The target was an Xcc1710-like domain-containing protein from a Pseudomonadota bacterium, and the sequence used may represent a single domain of it. Its binding site spanned helices, strands and loops, with hydrophobic side chains lying among acidic and basic ones.

Target sequence: MKLHEHIQRHMNLVSRYGPAGIEVNGMNHARPLILAPGFIHADWIAGPEQLTPESLAPLWPLDPRVVLVGATGVAVAGLKSLRSFLATRQVALEVMDLGAACRTYNVLAQEERQVVALLFPS

Starting binder, a nanobody (VHH): QVQLVESGGGLVQSGDSLRLSCTASGRLEVIDLFGWYRQAPGKRRELVADIFNLGRPRYADSVKGRFTISRDNTKDTVYLQMNSLKPEDTAVYYCNALMLSEHERYWGKGTQVTVSS

Here is the predicted structure of the unmutated complex.
Amino acid sequence: MKLHEHIQRHMNLVSRYGPAGIEVNGMNHARPLILAPGFIHADWIAGPEQLTPESLAPLWPLDPRVVLVGATGVAVAGLKSLRSFLATRQVALEVMDLGAACRTYNVLAQEERQVVALLFPS
Amino acid sequence: QVQLVESGGGLVQSGDSLRLSCTASGRLEVIDLFGWYRQAPGKRRELVADIFNLGRPRYADSVKGRFTISRDNTKDTVYLQMNSLKPEDTAVYYCNALMLSEHERYWGKGTQVTVSS
Repeated sequence: MKLHEHIQRHMNLVSRYGPAGIEVNGMNHARPLILAPGFIHADWIAGPEQLTPESLAPLWPLDPRVVLVGATGVAVAGLKSLRSFLATRQVALEVMDLGAACRTYNVLAQEERQVVALLFPS
Repeated sequence: QVQLVESGGGLVQSGDSLRLSCTASGRLEVIDLFGWYRQAPGKRRELVADIFNLGRPRYADSVKGRFTISRDNTKDTVYLQMNSLKPEDTAVYYCNALMLSEHERYWGKGTQVTVSS
């Protein structure tokens, strides 16, 4: 096997985002999405109001070091409890608007920072 | 702007320990990601360790088990405890800070660590 294979390894990256959703691997996602360099979970939860520590179960096999939440209008109080929960697992939480999260996710994924993004399209 | 000031470098013997410190100033927000990098003569700068706020640390394989990164957010300071130092650890060590949402990176001026055999 070629040494070059590690340099050219496939990685999930956001190619577009907007009112219609988030495009990854040529597919548009208009519903809440868990996104990681080697993992996509579409049809995860119905909306940001259903984001709970229990809904994060798919993250643990991914061994994240940082979780990004990208959304507009998500209640800050719920995110404070989520930040505390993630901290017990030594996982950082950063919250930002959807566009910033998509751009930040791409940078962190390409730097192999063990990022997972929780993305909530319009 | 963030300013980073490193300290703790020096000349030591193989097997000795050193503790590096780096204090950030000029910003009210907690630094999202602190890191230590090093550059030996004729080599590229390489990651030694990094740590997200409230996150677990990551280490280069060459230092795992010997080096420990930690941070004190009340002092805006990141530390690198370097134990069982080897001549191969000789390098200029640089502190790095990253603010995620702005994608702003800051570097210190570096501190020399020299390990004699």

All structures and binding effects described here were predicted by computation, and none was measured in a laboratory. Residues are numbered sequentially along each chain, not by an antibody scheme. Every replacement was made in the binder, and each mutant was built on and compared with the running best, initially the starting design.

## Mutant 1: L33D+L54R+R56T+R105K

Binder L33 in CDR1 rested against target R113, and L54 in CDR2 against target A87. R56, also in CDR2, formed a salt bridge with target D63 and hydrogen bonds to the nearby backbone, while R105 in CDR3 paired with target E111.

Replacing all four greatly reduced predicted binding. No reliable binding arrangement emerged, so the new contacts were unknown, and no single replacement could be blamed.

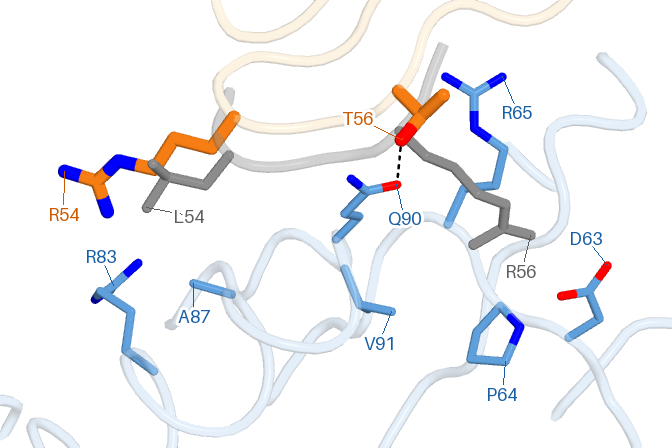
R56T and L54R are shown near target D63, R65 and A87, with old side chains in gray, new ones in orange and target residues in blue. These views use one predicted model apiece and draw its polar contacts as dashes; a bond that most other predictions lack is treated as absent in the text.

## Mutant 2: L54V

This replacement shortened the CDR2 leucine that touched target A87. The mutant ranked worse. Valine still reached A87, but binder R56 no longer lay against target R65, suggesting that the smaller, branched side chain altered how the loop sat.

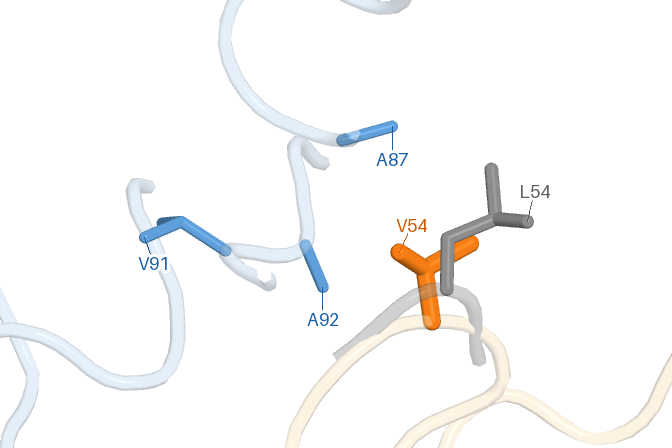
L54V is shown beside target A87, V91 and A92.

## Mutant 3: L98R

Binder L98 in CDR3 had no persistent contact with the target. Arginine here was predicted to be very harmful, and the complex could not be modelled with confidence. No direct contact of the leucine accounted for so large a loss.

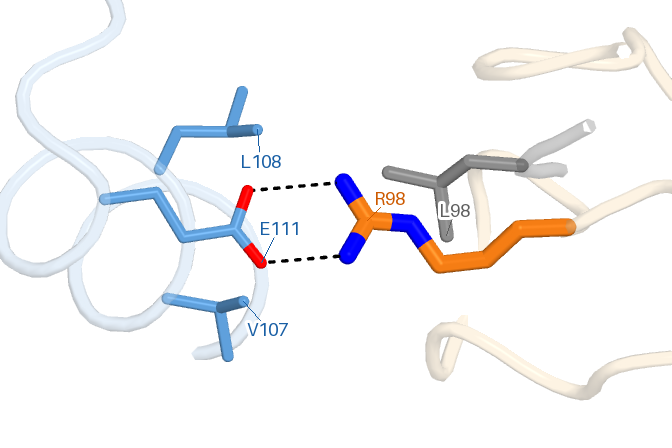
L98R is shown with target V107, L108 and E111.

## Mutant 4: D32S

Binder D32 in CDR1 held its negative charge close to another, that of target E94. With serine, predicted binding was improved, and this mutant became the running best. S32 only grazed E94, so the gain probably came from relieving repulsion rather than adding attraction.

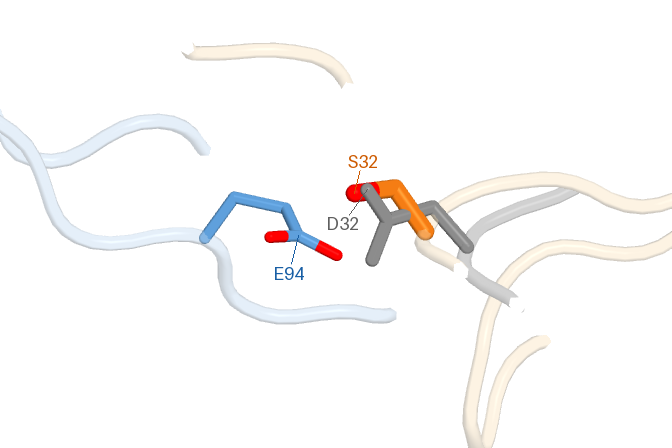
D32S is shown next to target E94.

## Mutant 5: L33I

Binder L33, lying against target R113, was exchanged for its isomer. The mutant was predicted to bind far more weakly. Isoleucine still touched R113, but hydrogen bonds were lost from binder Y37, D50 and R58 to target R113, R65 and E112, respectively. Branching nearer the backbone may have shifted the fit of these surrounding polar groups.

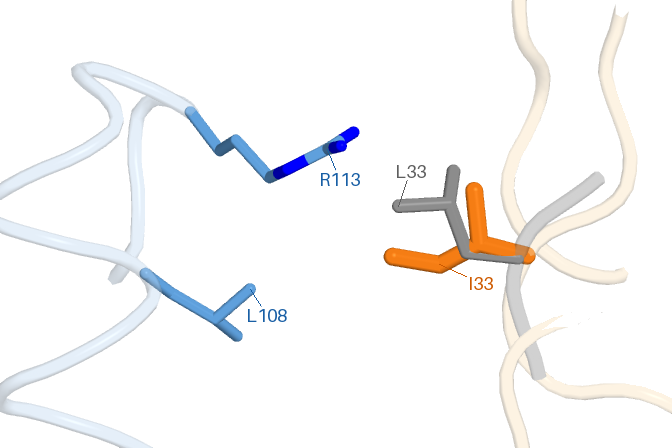
L33I is shown with target L108 and R113.

## Mutant 6: S32A+R56H+L100K+R105L

Binder S32 brushed target E94, and R56 and R105 formed salt bridges with target D63 and E111. L100 in CDR3 nestled among target E94, T104 and L108.

The combination ranked far worse and gave no dependable complex. Removing the paired arginines or putting a charge beside target L108 could each have been costly, but their effects could not be separated.

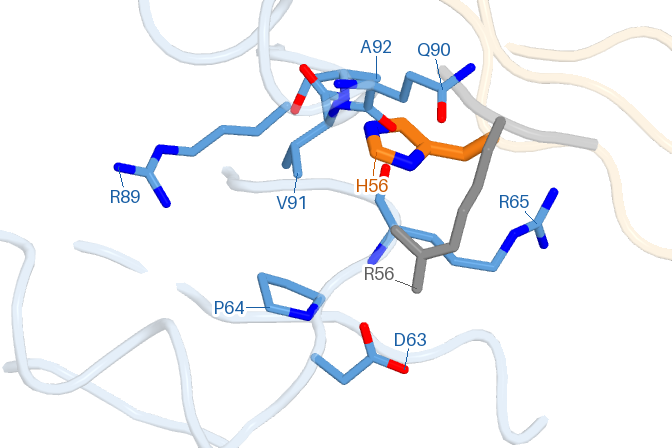
R56H is overlaid on the earlier design's pose, near target D63, R65 and Q90.

## Mutant 7: L54V

Valine was tried again, now in the design carrying D32S, where binder L54 touched target R83 and A87. Predicted binding was reduced. V54 met target A87, Q90, V91 and A92, but binder R56 and R58 lost their packing against target R65, and R56 lost a backbone hydrogen bond to Q90. The new contacts apparently did not repay these losses.

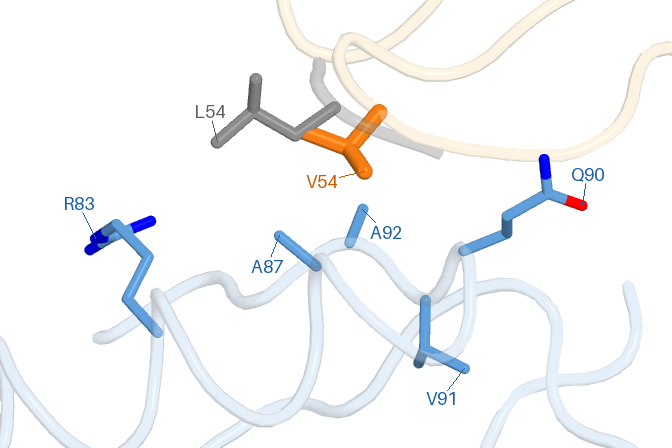
L54V is shown among target R83, A87, Q90, V91 and A92.

## Mutant 8: L54V+L98R+M99F+H103L

Binder L54 lay against target R83 and A87. In CDR3, L98 and M99 had no lasting target contacts, while H103 touched target R103 and hydrogen-bonded to target T104.

This mutant was predicted to bind more tightly, and all four replacements joined D32S in the running best. R98 formed a salt bridge with target E111, although it also approached target R113. L103 packed against target R103 and V107, V54 met target A87, Q90 and A92, and F99 found no steady partner. Elsewhere, binder N53 gained a hydrogen bond to target E94, and binder D50 lost its bonds to target R65.

Leucine plausibly suited the hydrophobic surface at V107, but no replacement could be credited alone. L54V and L98R had each been harmful singly, so their effects probably depended on the surrounding sequence.

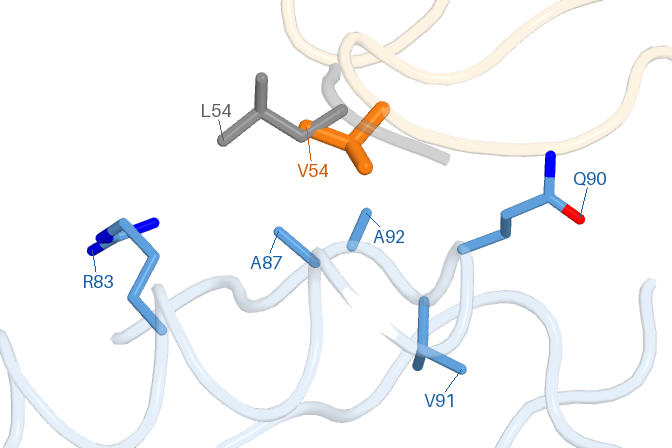
L54V is shown with target R83, A87, Q90, V91 and A92.

## Mutant 9: S32N

In the new running best, binder S32 hydrogen-bonded to target E94. Asparagine sharply reduced predicted binding. It kept a bond to E94, while binder V54 lost target Q90, binder R58 lost the backbone of target E111, and some earlier CDR2 bonds returned. The larger side chain may have nudged the binder, though these mixed changes did not explain the size of the loss.

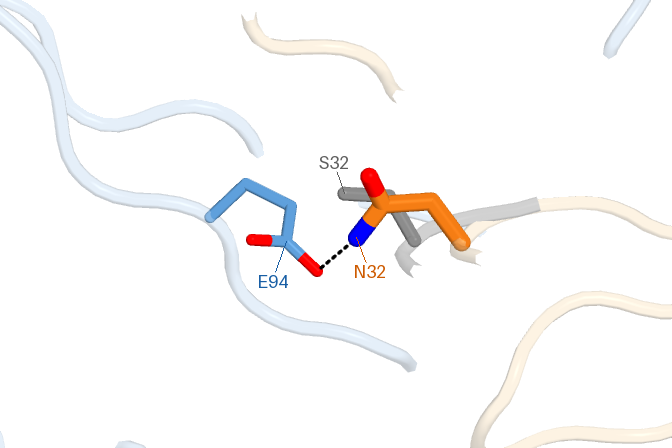
S32N is shown beside target E94.

## Mutant 10: L33F+F52L

Binder L33 touched target R113, and the ring of F52 in CDR2 lay against target R65, V66, A92 and R113. Swapping the two residue types was predicted to be harmful. F33 reached V66 and R113, but L52 kept only R65 and V66, and binder S32 and N53 lost their hydrogen bonds to target E94. A ring at position 33 seemed a poor substitute for one at 52.

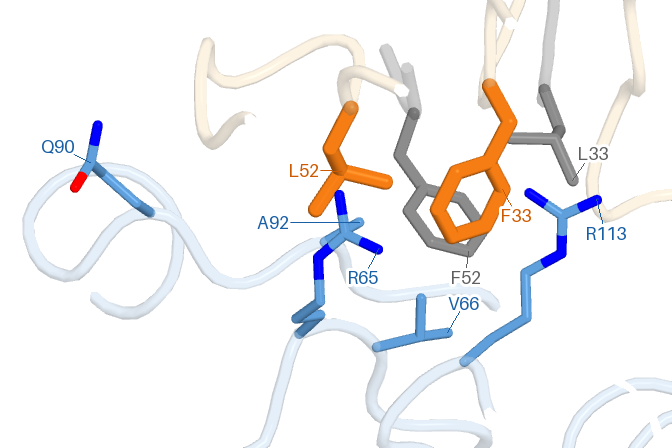
F52L and L33F are shown with target R65, V66, A92 and R113.

## Mutant 11: S32H+L33R

These CDR1 replacements removed the serine bonded to target E94 and the leucine resting on target R113. The mutant ranked far worse, with no trustworthy placement on the target. Crowding by histidine and repulsion between the new arginine and R113 were both possible causes.

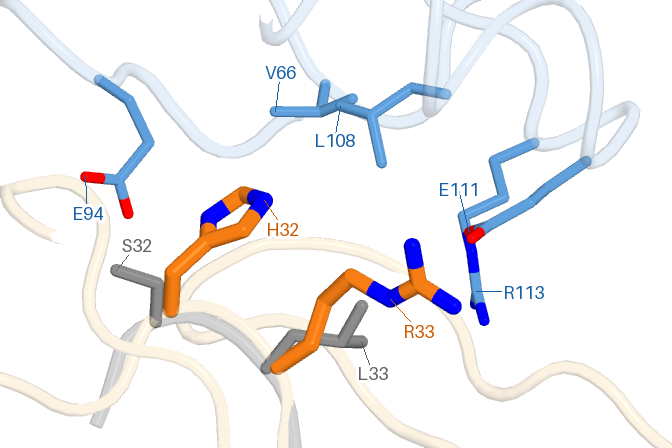
S32H and L33R are overlaid on the earlier design's pose, near target E94 and R113.

## Mutant 12: D50S+R56T

In CDR2, binder D50 formed a salt bridge with target R113, and binder R56 formed one with target D63. Predicted binding fell steeply when both became small and neutral. No convincing complex was found, consistent with one or both charge pairs helping to position the loop.

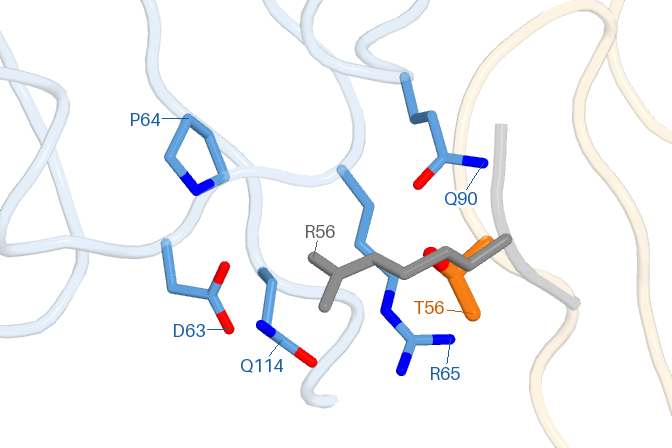
R56T is overlaid on the earlier design's pose, near target D63, P64 and R65.

## Mutant 13: R58K

Binder R58 in CDR2 hydrogen-bonded to the backbone of target E111 and leaned on target R113. Lysine left predicted binding essentially unchanged, and the running best kept its arginine. K58 preserved the hydrogen bond without the packing, suggesting that the packing contributed little.

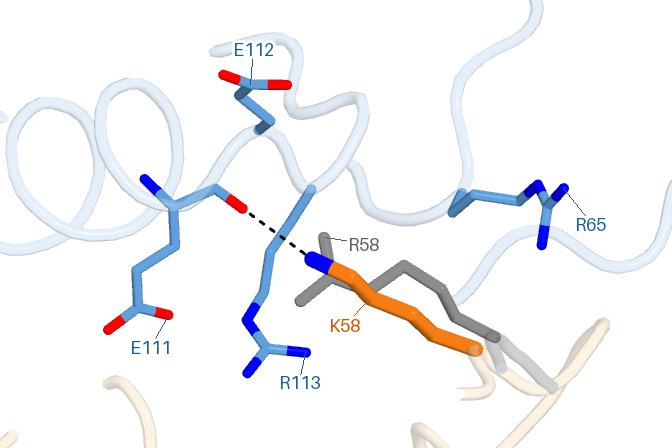
R58K is shown with target R65, E111, E112 and R113.

## Mutant 14: R105H

Binder R105 formed a salt bridge with target E111. Histidine was predicted to be harmless, but brought no gain and was not carried forward. H105 made no stable target contact. The bridge was perhaps dispensable because binder R98 also paired with E111.

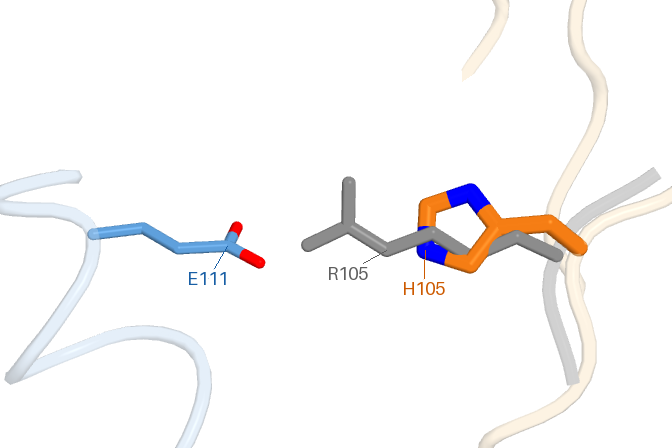
R105H is shown near target E111.

## Mutant 15: S32R+P57K+E102L+L103R

Binder S32 bonded to target E94, and the backbone of P57 in CDR2 to target R65. In CDR3, E102 had no regular target partner, while L103 touched target R103 and V107.

The mutant was predicted to bind much more weakly, and its position on the target was uncertain. Every replacement made the binder more positive, which may have been unfavorable at a site already rich in arginine.

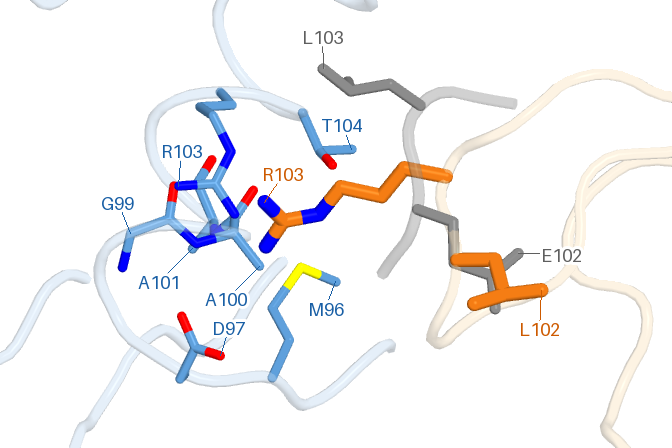
L103R and E102L are overlaid on the earlier design's pose, near target M96, A100, R103 and T104.

## Mutant 16: D50N

Binder D50, paired with target R113, was changed to a neutral residue of similar shape. This mutant ranked far worse and yielded no reliable complex. Because size hardly changed, the negative charge was probably what mattered, an inference that also fitted the mutant containing D50S.

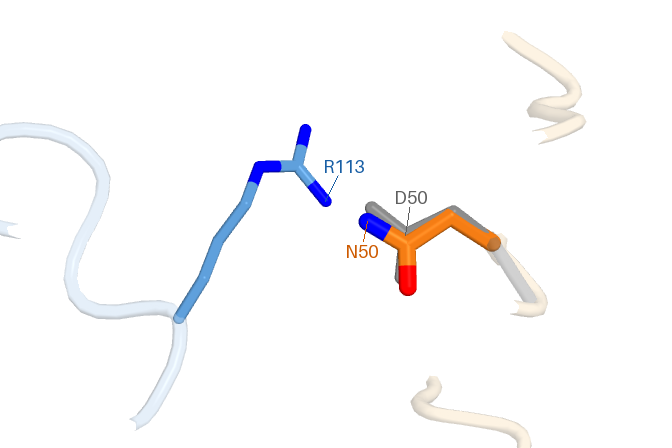
D50N is overlaid on the earlier design's pose, beside target R113.

## Mutant 17: E29S+N53R

Binder E29 in CDR1 had no sustained target contact, and N53 in CDR2 hydrogen-bonded to target E94. Together the replacements were predicted to be helpful, and both entered the running best.

S29 still lacked a partner, while R53 lay against E94, close to the like charge of target R83. Binder L33, V54 and R105 lost contacts with target R113, Q90 and E111, respectively. A more positive surface near E94 may have helped, but the contacts did not clearly explain the gain, and neither replacement was tested alone.

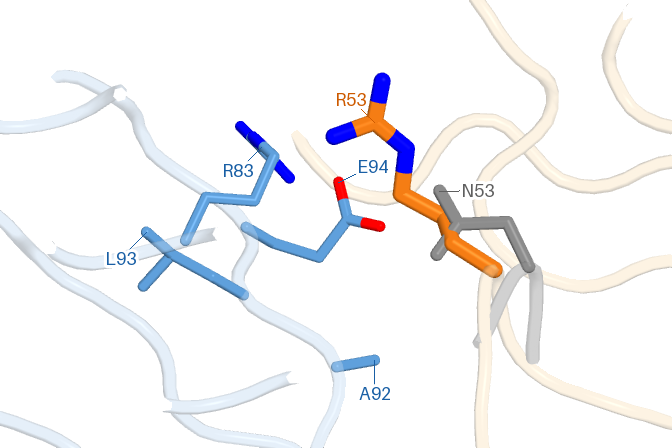
N53R is shown with target R83, A92, L93 and E94.

## The resulting design and its interface

The overall best carried E29S+D32S+N53R+L54V+L98R+M99F+H103L. It ranked far better than the starting design, and its interface was predicted with confidence.

Final sequence: QVQLVESGGGLVQSGDSLRLSCTASGRLSVISLFGWYRQAPGKRRELVADIFRVGRPRYADSVKGRFTISRDNTKDTVYLQMNSLKPEDTAVYYCNARFLSELERYWGKGTQVTVSS

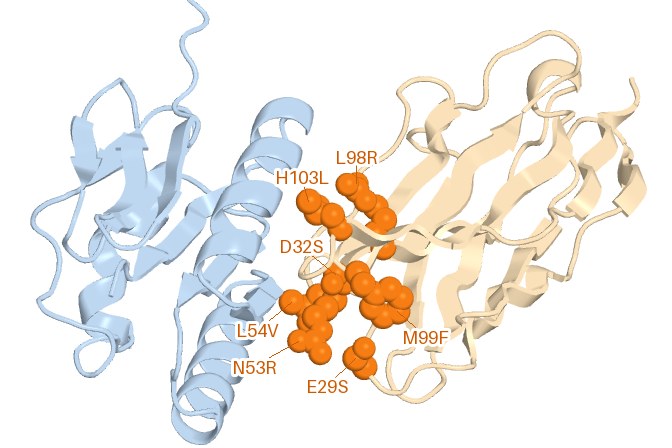
The whole final complex is shown with the target in pale blue, the binder in pale orange and side chains that differ from the start as orange spheres.

The predictions favored a binder that met this target mainly through CDR2 and CDR3. In CDR2, that meant an acid at position 50 facing target R113, an aromatic ring at 52 against target V66 and A92, and arginine at 56 facing target D63. The evidence was clearest for D50, since the other two were changed only in combinations. Either arginine or lysine served at 58. The best design also placed R53 against target E94 and V54 against target A87, although valine alone had reduced predicted binding.

In CDR3, the favored design laid leucines at 100 and 103 against the helical surface formed by target T104, V107 and L108. It paired R98 with target E111, a choice that ranked better only alongside other replacements, while the salt bridge from position 105 appeared expendable. In CDR1, a small, neutral serine at 32 suited target E94, and leucine was preferred at 33.

The predictions argued against aspartate or asparagine at binder position 32, isoleucine at 33, and loss of the charge at 50. They also disfavored the combinations that removed R56 or put charged side chains at 33, 100 or 103.